User: The target is an NADP-dependent oxidoreductase from Pseudomonadota: MHEKDDYPFEQAASLPTTFGTARQALFDSGRLQRGQRVLIHAAAGGVGSMAVQQAHLAGAYVIATASAGNIELVKSLGADEVIDYRTQDFVQMRNIDLVLDPIGGETLEKSWAVLREGGRIATLVEFGIESRNGRIGEAVFFRSATPSLPEAVRQFRAGQLQIVIDSIFPLEDTRAALEKLATGHTRGKVLIRTRI

The starting minibinder is: QSLAELLKEYYEFIIDYFENKEEKDEQVEKKKEEFEETYKEAEESGDFDDLDPDNKEDYILFIIFASFALELVEQVEENQ

A model of the two together, with the target as the first chain:
């Protein structure tokens, strides 16, 4: 089991990256437009859950892959169809305009088959991706979260942004993290562990 | 200490951090201004009035601003 599942603040503190990466993947790389069909893999994950919400708000038809235990969550985020990747094979799908791929490997390879001609894969993990057979592949390099803050606030005010947080955490840890990062004494992100 | 007071402390800390930097990158200044403008609009709209840490929506609003503040500082430190 990975420690990230036990630390809700760490998951919430990743919001700028997950929200911003989803935005870049869908609209900068994926050029998603209203009415298009998007397949979002790992839709219960950090980037995936943000992408389902953003694609839904953009008026896309959202198809998602997730485990059975997350189907209702992913539907609640705005997915029109959710495929349990353990019991169904998404390769039967056709006319997909965009695949958002946070997984890579076999999942990415299978995803080429569902794209319409001229369709796109935006991958978060296969940086060597190359376009093939009239379909476009692009790796997403996250640049900056800050330009997405006004949009995150706007979606939150409209009741259109759900953040999956399992618990409330002690707030003094956030202050310490900000102060430590601001002094320039750390080489990476400060991770705050929370408990209930 | 209330959630709103903590958020204001974070905001003021971030603003002071940027105002005290000796070297200023134009892109960093634009990001700081965008954060500042968004924060002030939310404050003026009353979004931070009586934030309840046990209320999920109030907690999420706090997380949005706090996490974006952390990312902004991190980007400045990475560009140093």
């Amino acid at each position: 089991m990975h420690e990230k599942d036990d630390y809700p603040f760490e998951q919430a503190a990743s919001l700028p990256t997950t929200f911003g990466t989803a935005r870049q993947a869908l609209f900068d790389s994926g050029r998603l437009q209203r009415g298009q069909r998007v397949l979002i893999h790992a839709a219960a994950g950090g980037v995936g859950s943000m992408a389902v919400q953003q694609a839904h708000l953009a008026g896309a038809y959202v198809i998602a892959t997730a485990s059975a235990g997350n189907i209702e969550l992913v539907k609640s985020l705005g997915a029109d169809e959710v495929i349990d990747y353990r019991t169904q094979d998404f390769v039967q799908m056709r006319n997909i305009d965009l695949v958002l791929d946070p997984i890579g490997g076999e999942t990415l390879e299978k995803s080429w088959a569902v794209l319409r001609e001229g369709g796109r894969i935006a991958t978060l993990v296969e940086f060597g991706i190359e376009s093939r057979n009239g379909r476009i592949g692009e790796a997403v390099f996250f640049r900056s979260a800050t330009p997405s803050l006004p949009e995150a606030v706007r979606q939150f005010r409209a009741g259109q942004l759900q953040i999956v947080i399992d618990s409330i955490f002690p707030l003094e840890d956030t202050r310490a993290a900000l102060e430590k990062l601001a002094t320039g004494h750390t080489r990476g992100k400060v991770l705050i562990r929370t408990r209930i | 200490q209330s959630l709103a007071e903590l958020l204001k402390e974070y905001y003021e800390f971030i603003i002071d951090y940027f105002e005290n930097k000796e070297e200023k990158d134009e892109q960093v200044e634009k990001k700081k201004e965008e954060f500042e403008e968004t924060y002030k609009e939310a404050e003026e709209s009353g979004d931070f009035d009586d934030l309840d840490p046990d209320n999920k929506e109030d907690y999420i609003l706090f997380i949005i601003f706090a996490s974006f503040a952390l990312e902004l500082v991190e980007q400045v430190e990475e560009n140093q």

Where do they meet?

Advisor: The binder's third helix lies across a largely hydrophobic target surface that includes Leu15, Pro16, Phe156 and Ile163. Its first helix sits by target Leu171 and Arg175, and its second by Thr146 to Val153. All structures and binding changes here are a model's predictions, not observations. Each design is compared with the reference, the best design so far.

User: In the binder, Lys31 of helix 2 rests on target Thr146, and Ser67 of helix 3 on Ala13 and Pro16. Does K31S with S67Q leave binding intact?

Advisor: No, predicted binding is impaired, and no reliable pose emerges. Glutamine may crowd the spot that serine fills, but either mutation could be responsible.

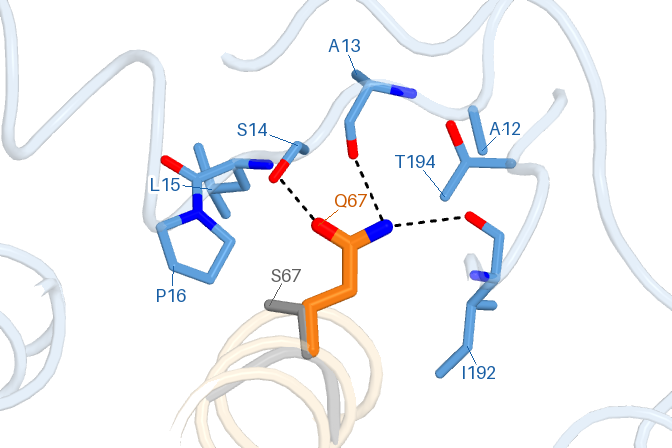
S67Q beside target Ala13, Leu15 and Pro16, with the old side chain gray, the new one orange and target residues blue. Only one of the repeated predictions is pictured each time, with dashes for its possible hydrogen bonds; a bond that most other predictions lack is treated as absent in the text.

User: Binder Lys31 again starts on target Thr146, while Val73 of helix 3 touches Leu181. Would you keep K31F with V73T or drop it?

Advisor: Keep it as the new reference; predicted binding improves. The binder shifts, Phe31 packs on target Pro147, and Thr73 has no lasting partner. Binder Phe13 and Leu70 gain target Leu181 and Ile192, while some other contacts lapse. Aromatic rings pack well against proline, which may help, though the mutations share the credit.

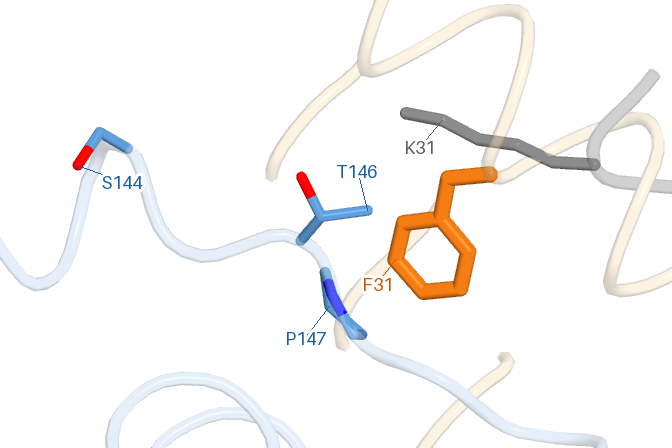
K31F beside target Ser144, Thr146 and Pro147.

User: Binder Asn55, in the loop before helix 3, makes no stable target contact. Judge N55F: does binding drop?

Advisor: Yes, it is predicted to drop, and the binder's placement becomes uncertain. Contacts don't explain this; possibly the loop needs a small polar residue to hold its shape.

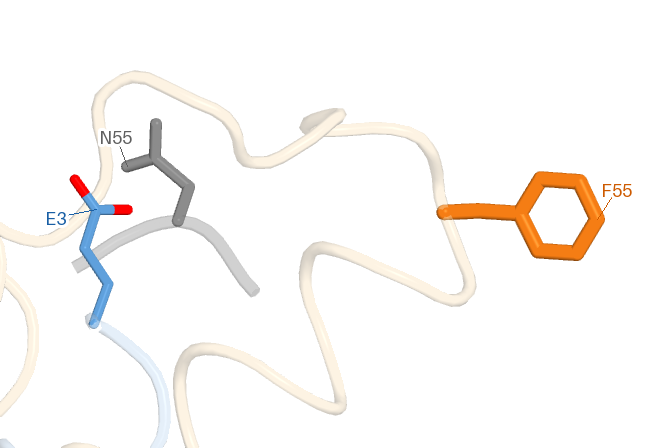
N55F near target Glu3, with the variant laid onto the earlier design's pose.

User: Binder Asp54, in that loop, also lacks a steady partner, while Leu61 of helix 3 packs against target Phe156. Does D54E with L61Y make a better or a worse binder?

Advisor: A much worse one in the model, with no trustworthy pose. Tyrosine's bulk and hydroxyl may fit poorly against that hydrophobic patch, though the loop mutation could contribute.

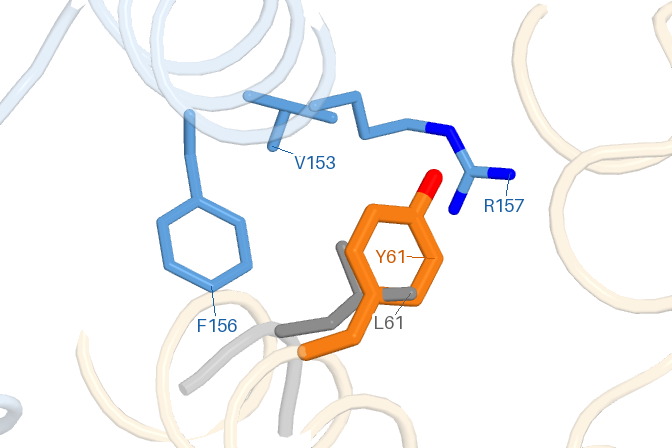
L61Y beside target Val153, Phe156 and Arg157.

User: Binder Glu77, near the end of helix 3, has no consistent target contact. Does E77Q tend to improve or spoil binding?

Advisor: It improves predicted binding and becomes the reference. Gln77 grazes target Ala182, His185, Thr186 and Lys189. The pose shifts, bringing binder Glu34 onto target Thr146 and binder Tyr59 onto Ile168. Shedding the negative charge may let this helix end settle more easily against the target.

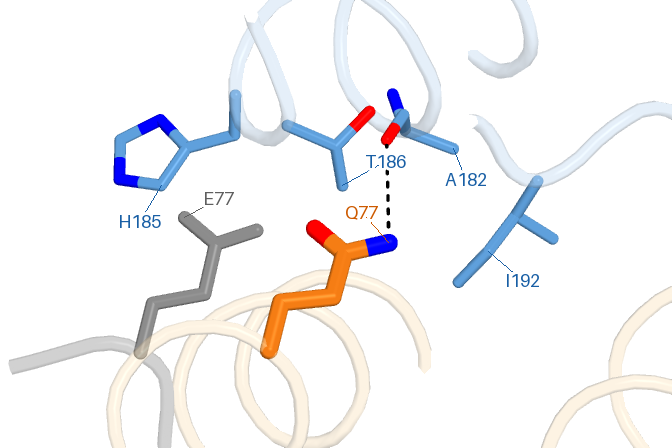
E77Q beside target Ala182, His185 and Thr186.

User: Binder Glu9 of helix 1 forms a salt bridge with target Arg175, and Glu71 of helix 3 leans on Pro16. Does E9A with E71D leave binding intact?

Advisor: No, the prediction is weaker binding. Ala9 loses the salt bridge, while Asp71 keeps Pro16 and adds a hydrogen bond to the backbone of target Ala145. Binder Phe31 and Glu34 also rearrange their packing. The lost charge pair is a plausible cause, but it isn't isolated.

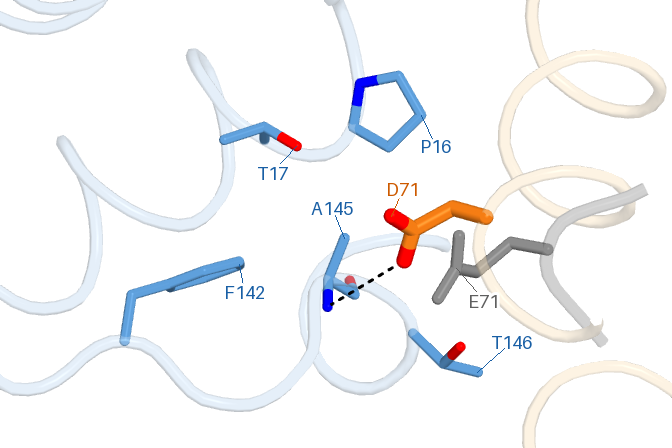
E71D beside target Pro16, Phe142 and Ala145.

User: Binder Phe31 now sits against target Ala145. Keep or drop F31L?

Advisor: Drop it; predicted binding suffers badly, and the model cannot place the binder with confidence. Leucine is also hydrophobic, so the ring's size or flat shape seems to matter.

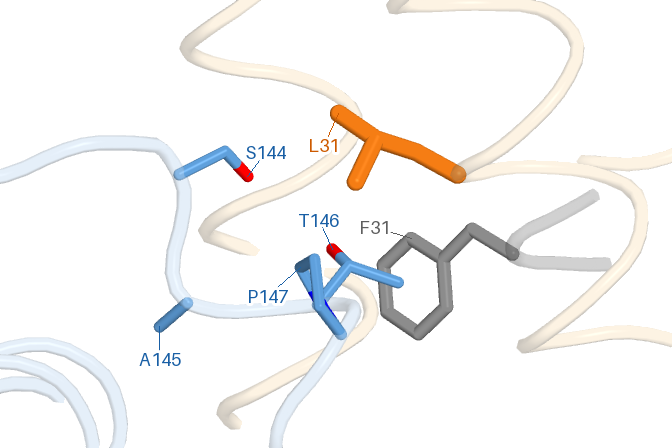
F31L beside target Ser144, Ala145, Thr146 and Pro147.

User: Binder Gln75 of helix 3 only brushes target Phe142 and Ala145. Does binding drop with Q75E?

Advisor: Yes, it drops in the prediction, even though Glu75 hydrogen-bonds to target Ser144. The contacts give no clear reason; perhaps that bond doesn't repay the cost of drawing a charge out of water.

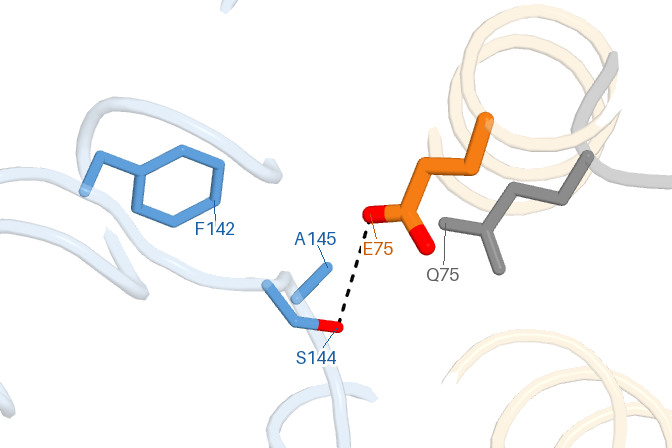
Q75E beside target Phe142, Ser144 and Ala145.

User: Binder Ala42 of helix 2 just reaches target Arg157, and Gln77 skims the stretch around His185. Is A42K with Q77R a better or a worse binder?

Advisor: Neither; predicted binding stays comparable, and the reference stands. Lys42 packs on target Val153, and Arg77 hydrogen-bonds to the backbone of Ala182. These rim positions may simply tolerate long, flexible side chains, or the effects may cancel.

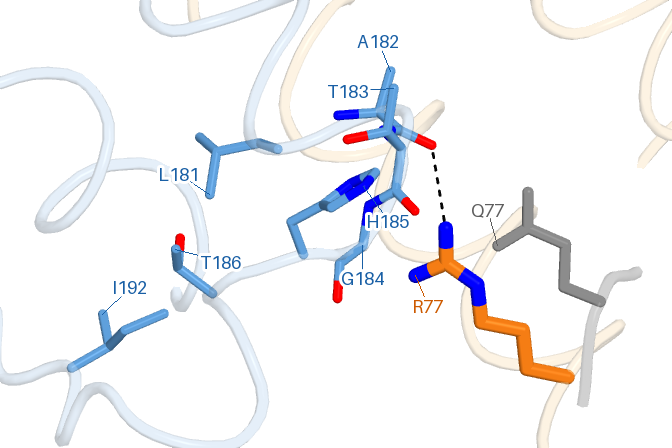
Q77R beside target Ala182, His185 and Thr186.

User: Binder Gln1, at the N-terminus, hydrogen-bonds to target Arg175, which also pairs with binder Glu9. Does Q1M with E9K improve or spoil binding?

Advisor: It is expected to spoil it. Met1 merely brushes target Arg175 and Glu179, and Lys9 finds no steady partner. Both polar links are gone, and lysine may repel the arginine. Both designs that replace Glu9 fare worse, suggesting its charge matters, although each carries another mutation.

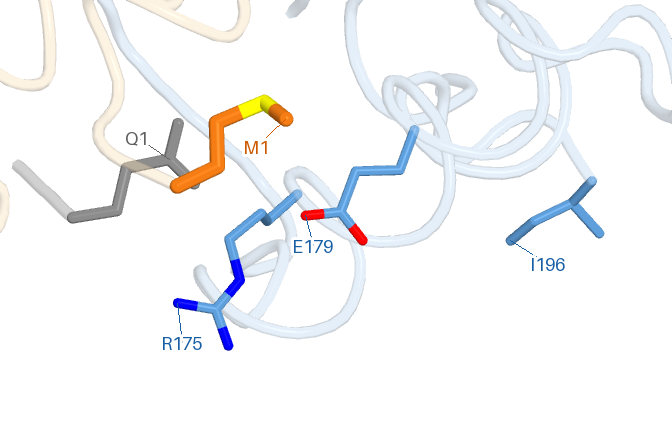
Q1M beside target Arg175, Glu179 and Ile196.

User: Binder Asp47, in the loop after helix 2, makes a salt bridge to target Arg157. Does D47Y leave binding intact?

Advisor: No, it impairs computed binding. Tyr47 still lies against Arg157, but packing a neutral ring there apparently cannot replace the charge pair.

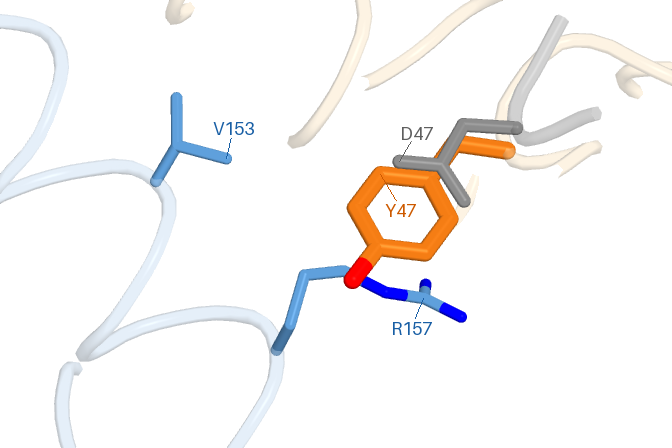
D47Y beside target Val153 and Arg157.

User: Binder Gln27 of helix 2 lightly touches target Arg143, and Glu74 of helix 3 now has no stable contact. Keep or drop Q27E with E74K?

Advisor: Keep it; predicted binding improves, making this the reference. Glu27 grazes target Ser144 and Thr146, and Lys74 grazes Thr186. Such light contacts explain little, and neither mutation is isolated. Like E77Q, though, E74K removes an acid near target Thr186.

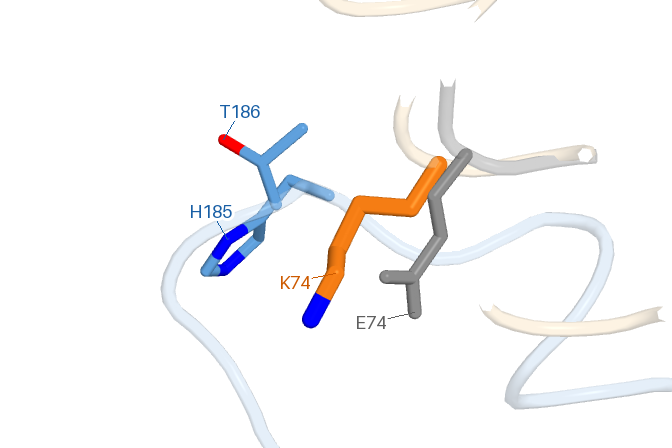
E74K beside target His185 and Thr186.

User: Binder Leu3 of helix 1 brushes target Leu171, and Phe35 of helix 2 packs on Leu149. Judge L3Q with F35L: does binding drop?

Advisor: Yes, sharply in the model, which finds no dependable pose. Both mutations reduce hydrophobic surface, so they may weaken the interface or the binder's own core. Their shares can't be separated.

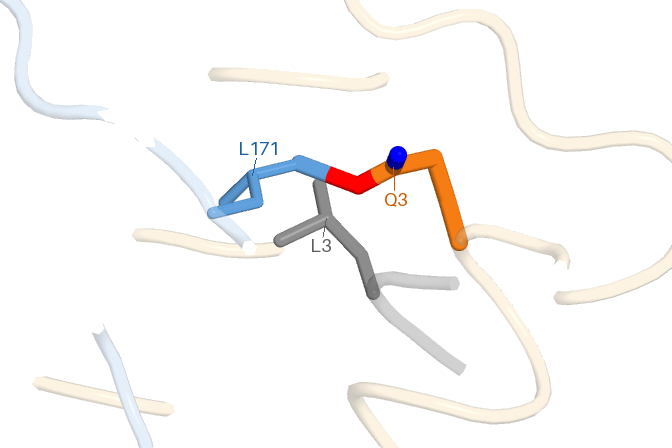
L3Q beside target Leu171.

User: In this reference, binder Phe31 contacts target Ala145 and Thr146. Does F31L make a better or a worse binder here?

Advisor: A worse one by prediction, though less drastically than before. Leu31 reaches target Ser144, Thr146 and Pro147, so it can occupy the spot. Its losing in both settings suggests that the broad ring fits this loop better.

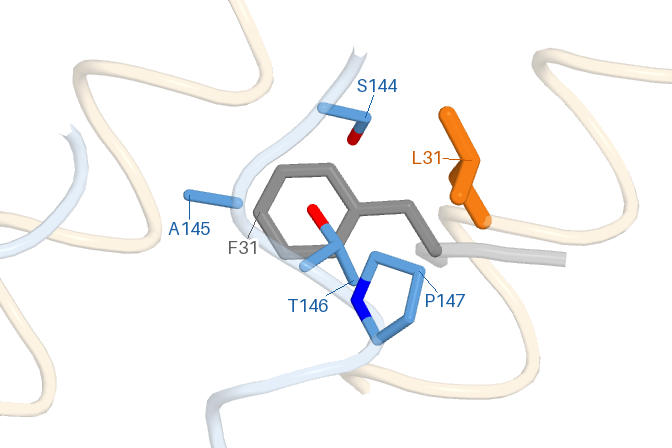
F31L beside target Ser144, Ala145, Thr146 and Pro147.

User: Binder Phe35 rests on target Leu149. Does F35W improve or spoil binding?

Advisor: It spoils predicted binding. Trp35 keeps the Leu149 contact without adding a partner, and binder Tyr59 loses its hydrogen bond to target Thr174. The larger ring may nudge the helices out of their best fit.

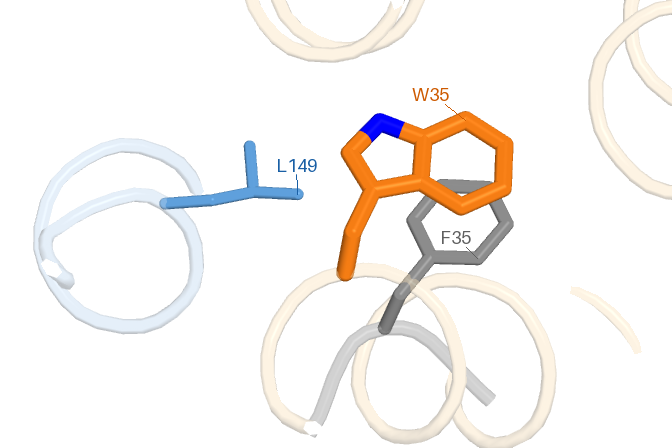
F35W beside target Leu149.

User: Binder Glu34 of helix 2 lies across target Thr146, Pro147 and Pro150. Does E34A leave binding intact?

Advisor: No, modelled binding is impaired. Ala34 retains only Thr146, and binder Phe65 loses target Leu149. Binder Phe31 gains a backbone hydrogen bond to Thr146, but evidently too little to compensate. Glutamate's length probably matters for covering the prolines.

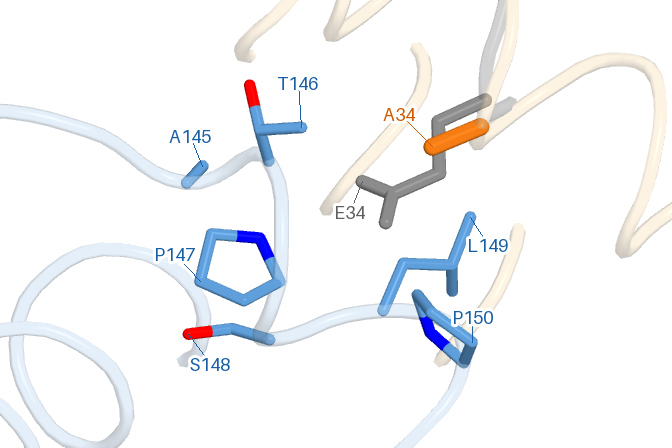
E34A beside target Thr146, Pro147 and Pro150.

User: Binder Ser67 still sits against target Ala13 and Pro16. Keep or drop S67A?

Advisor: Keep it as the reference; predicted binding improves. Ala67 packs on Pro16, and binder Tyr17, Phe62 and Leu70 gain target Thr186, Phe9 and His185, respectively. Alanine favors a helix and puts no hydroxyl against this nonpolar surface. A tight, hydrophobic spot would also fit the poorer result of the design containing S67Q.

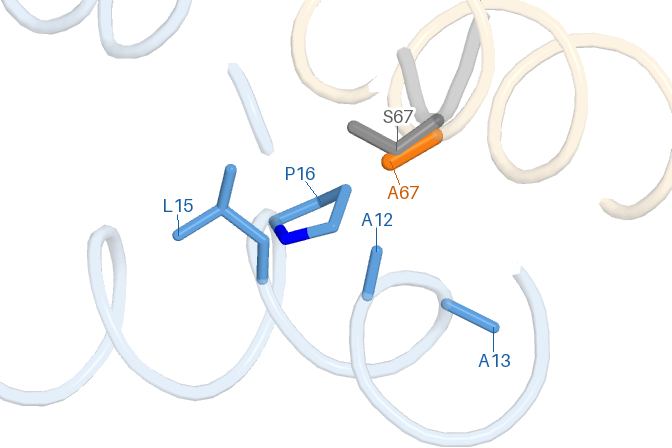
S67A beside target Ala12, Ala13, Leu15 and Pro16.

User: Which design is best overall?

Advisor: The one carrying Q27E, K31F, S67A, V73T, E74K and E77Q, which is predicted to bind far better than the start, with a confidently modelled interface.

Its sequence is: QSLAELLKEYYEFIIDYFENKEEKDEEVEKFKEEFEETYKEAEESGDFDDLDPDNKEDYILFIIFAAFALELTKQVQENQ

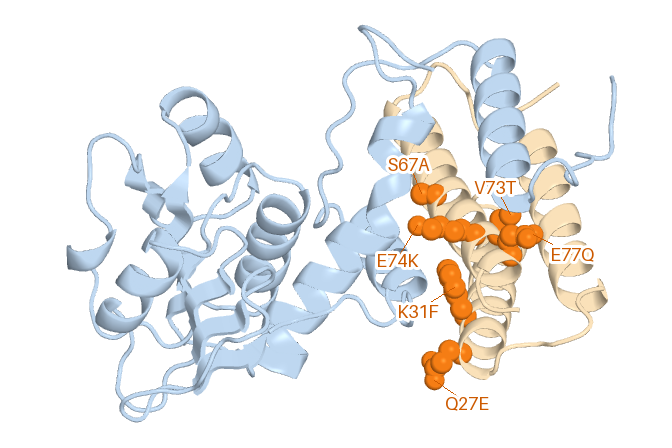
The whole final complex, with the target pale blue, the binder pale orange and side chains that differ from the start as orange spheres.

User: What does this target want from a binder?

Advisor: The predictions favor a hydrophobic face on helix 3. Binder Ile60, Leu61, Ile63, Ile64, Phe65 and Phe68 cover target Phe9, Leu15, Pro16, Leu149, Phe156 and Ile163, though of these only Leu61 is varied. Position 67 does best small and nonpolar. Binder Leu6, Tyr10 and Leu70 extend the packing to target Leu178.

On helix 2, the predictions favor phenylalanine at 31 against the target's Ala145 loop, phenylalanine at 35 against Leu149, and the reach of glutamate at 34. At the edges they favor acids facing arginines: binder Asp47 with target Arg157 and, less certainly, Glu9 with Arg175. Near target His185 and Thr186, glutamine beats glutamate at 77, and lysine at 74 belongs to an improved pair.

They argue against acids at 75 and 77, phenylalanine at loop position 55, leucine at 31, tryptophan at 35 and, on paired mutations alone, larger side chains at 61 and 67. A new hydrogen bond is not enough by itself, since several designs gain one and are still predicted to bind worse.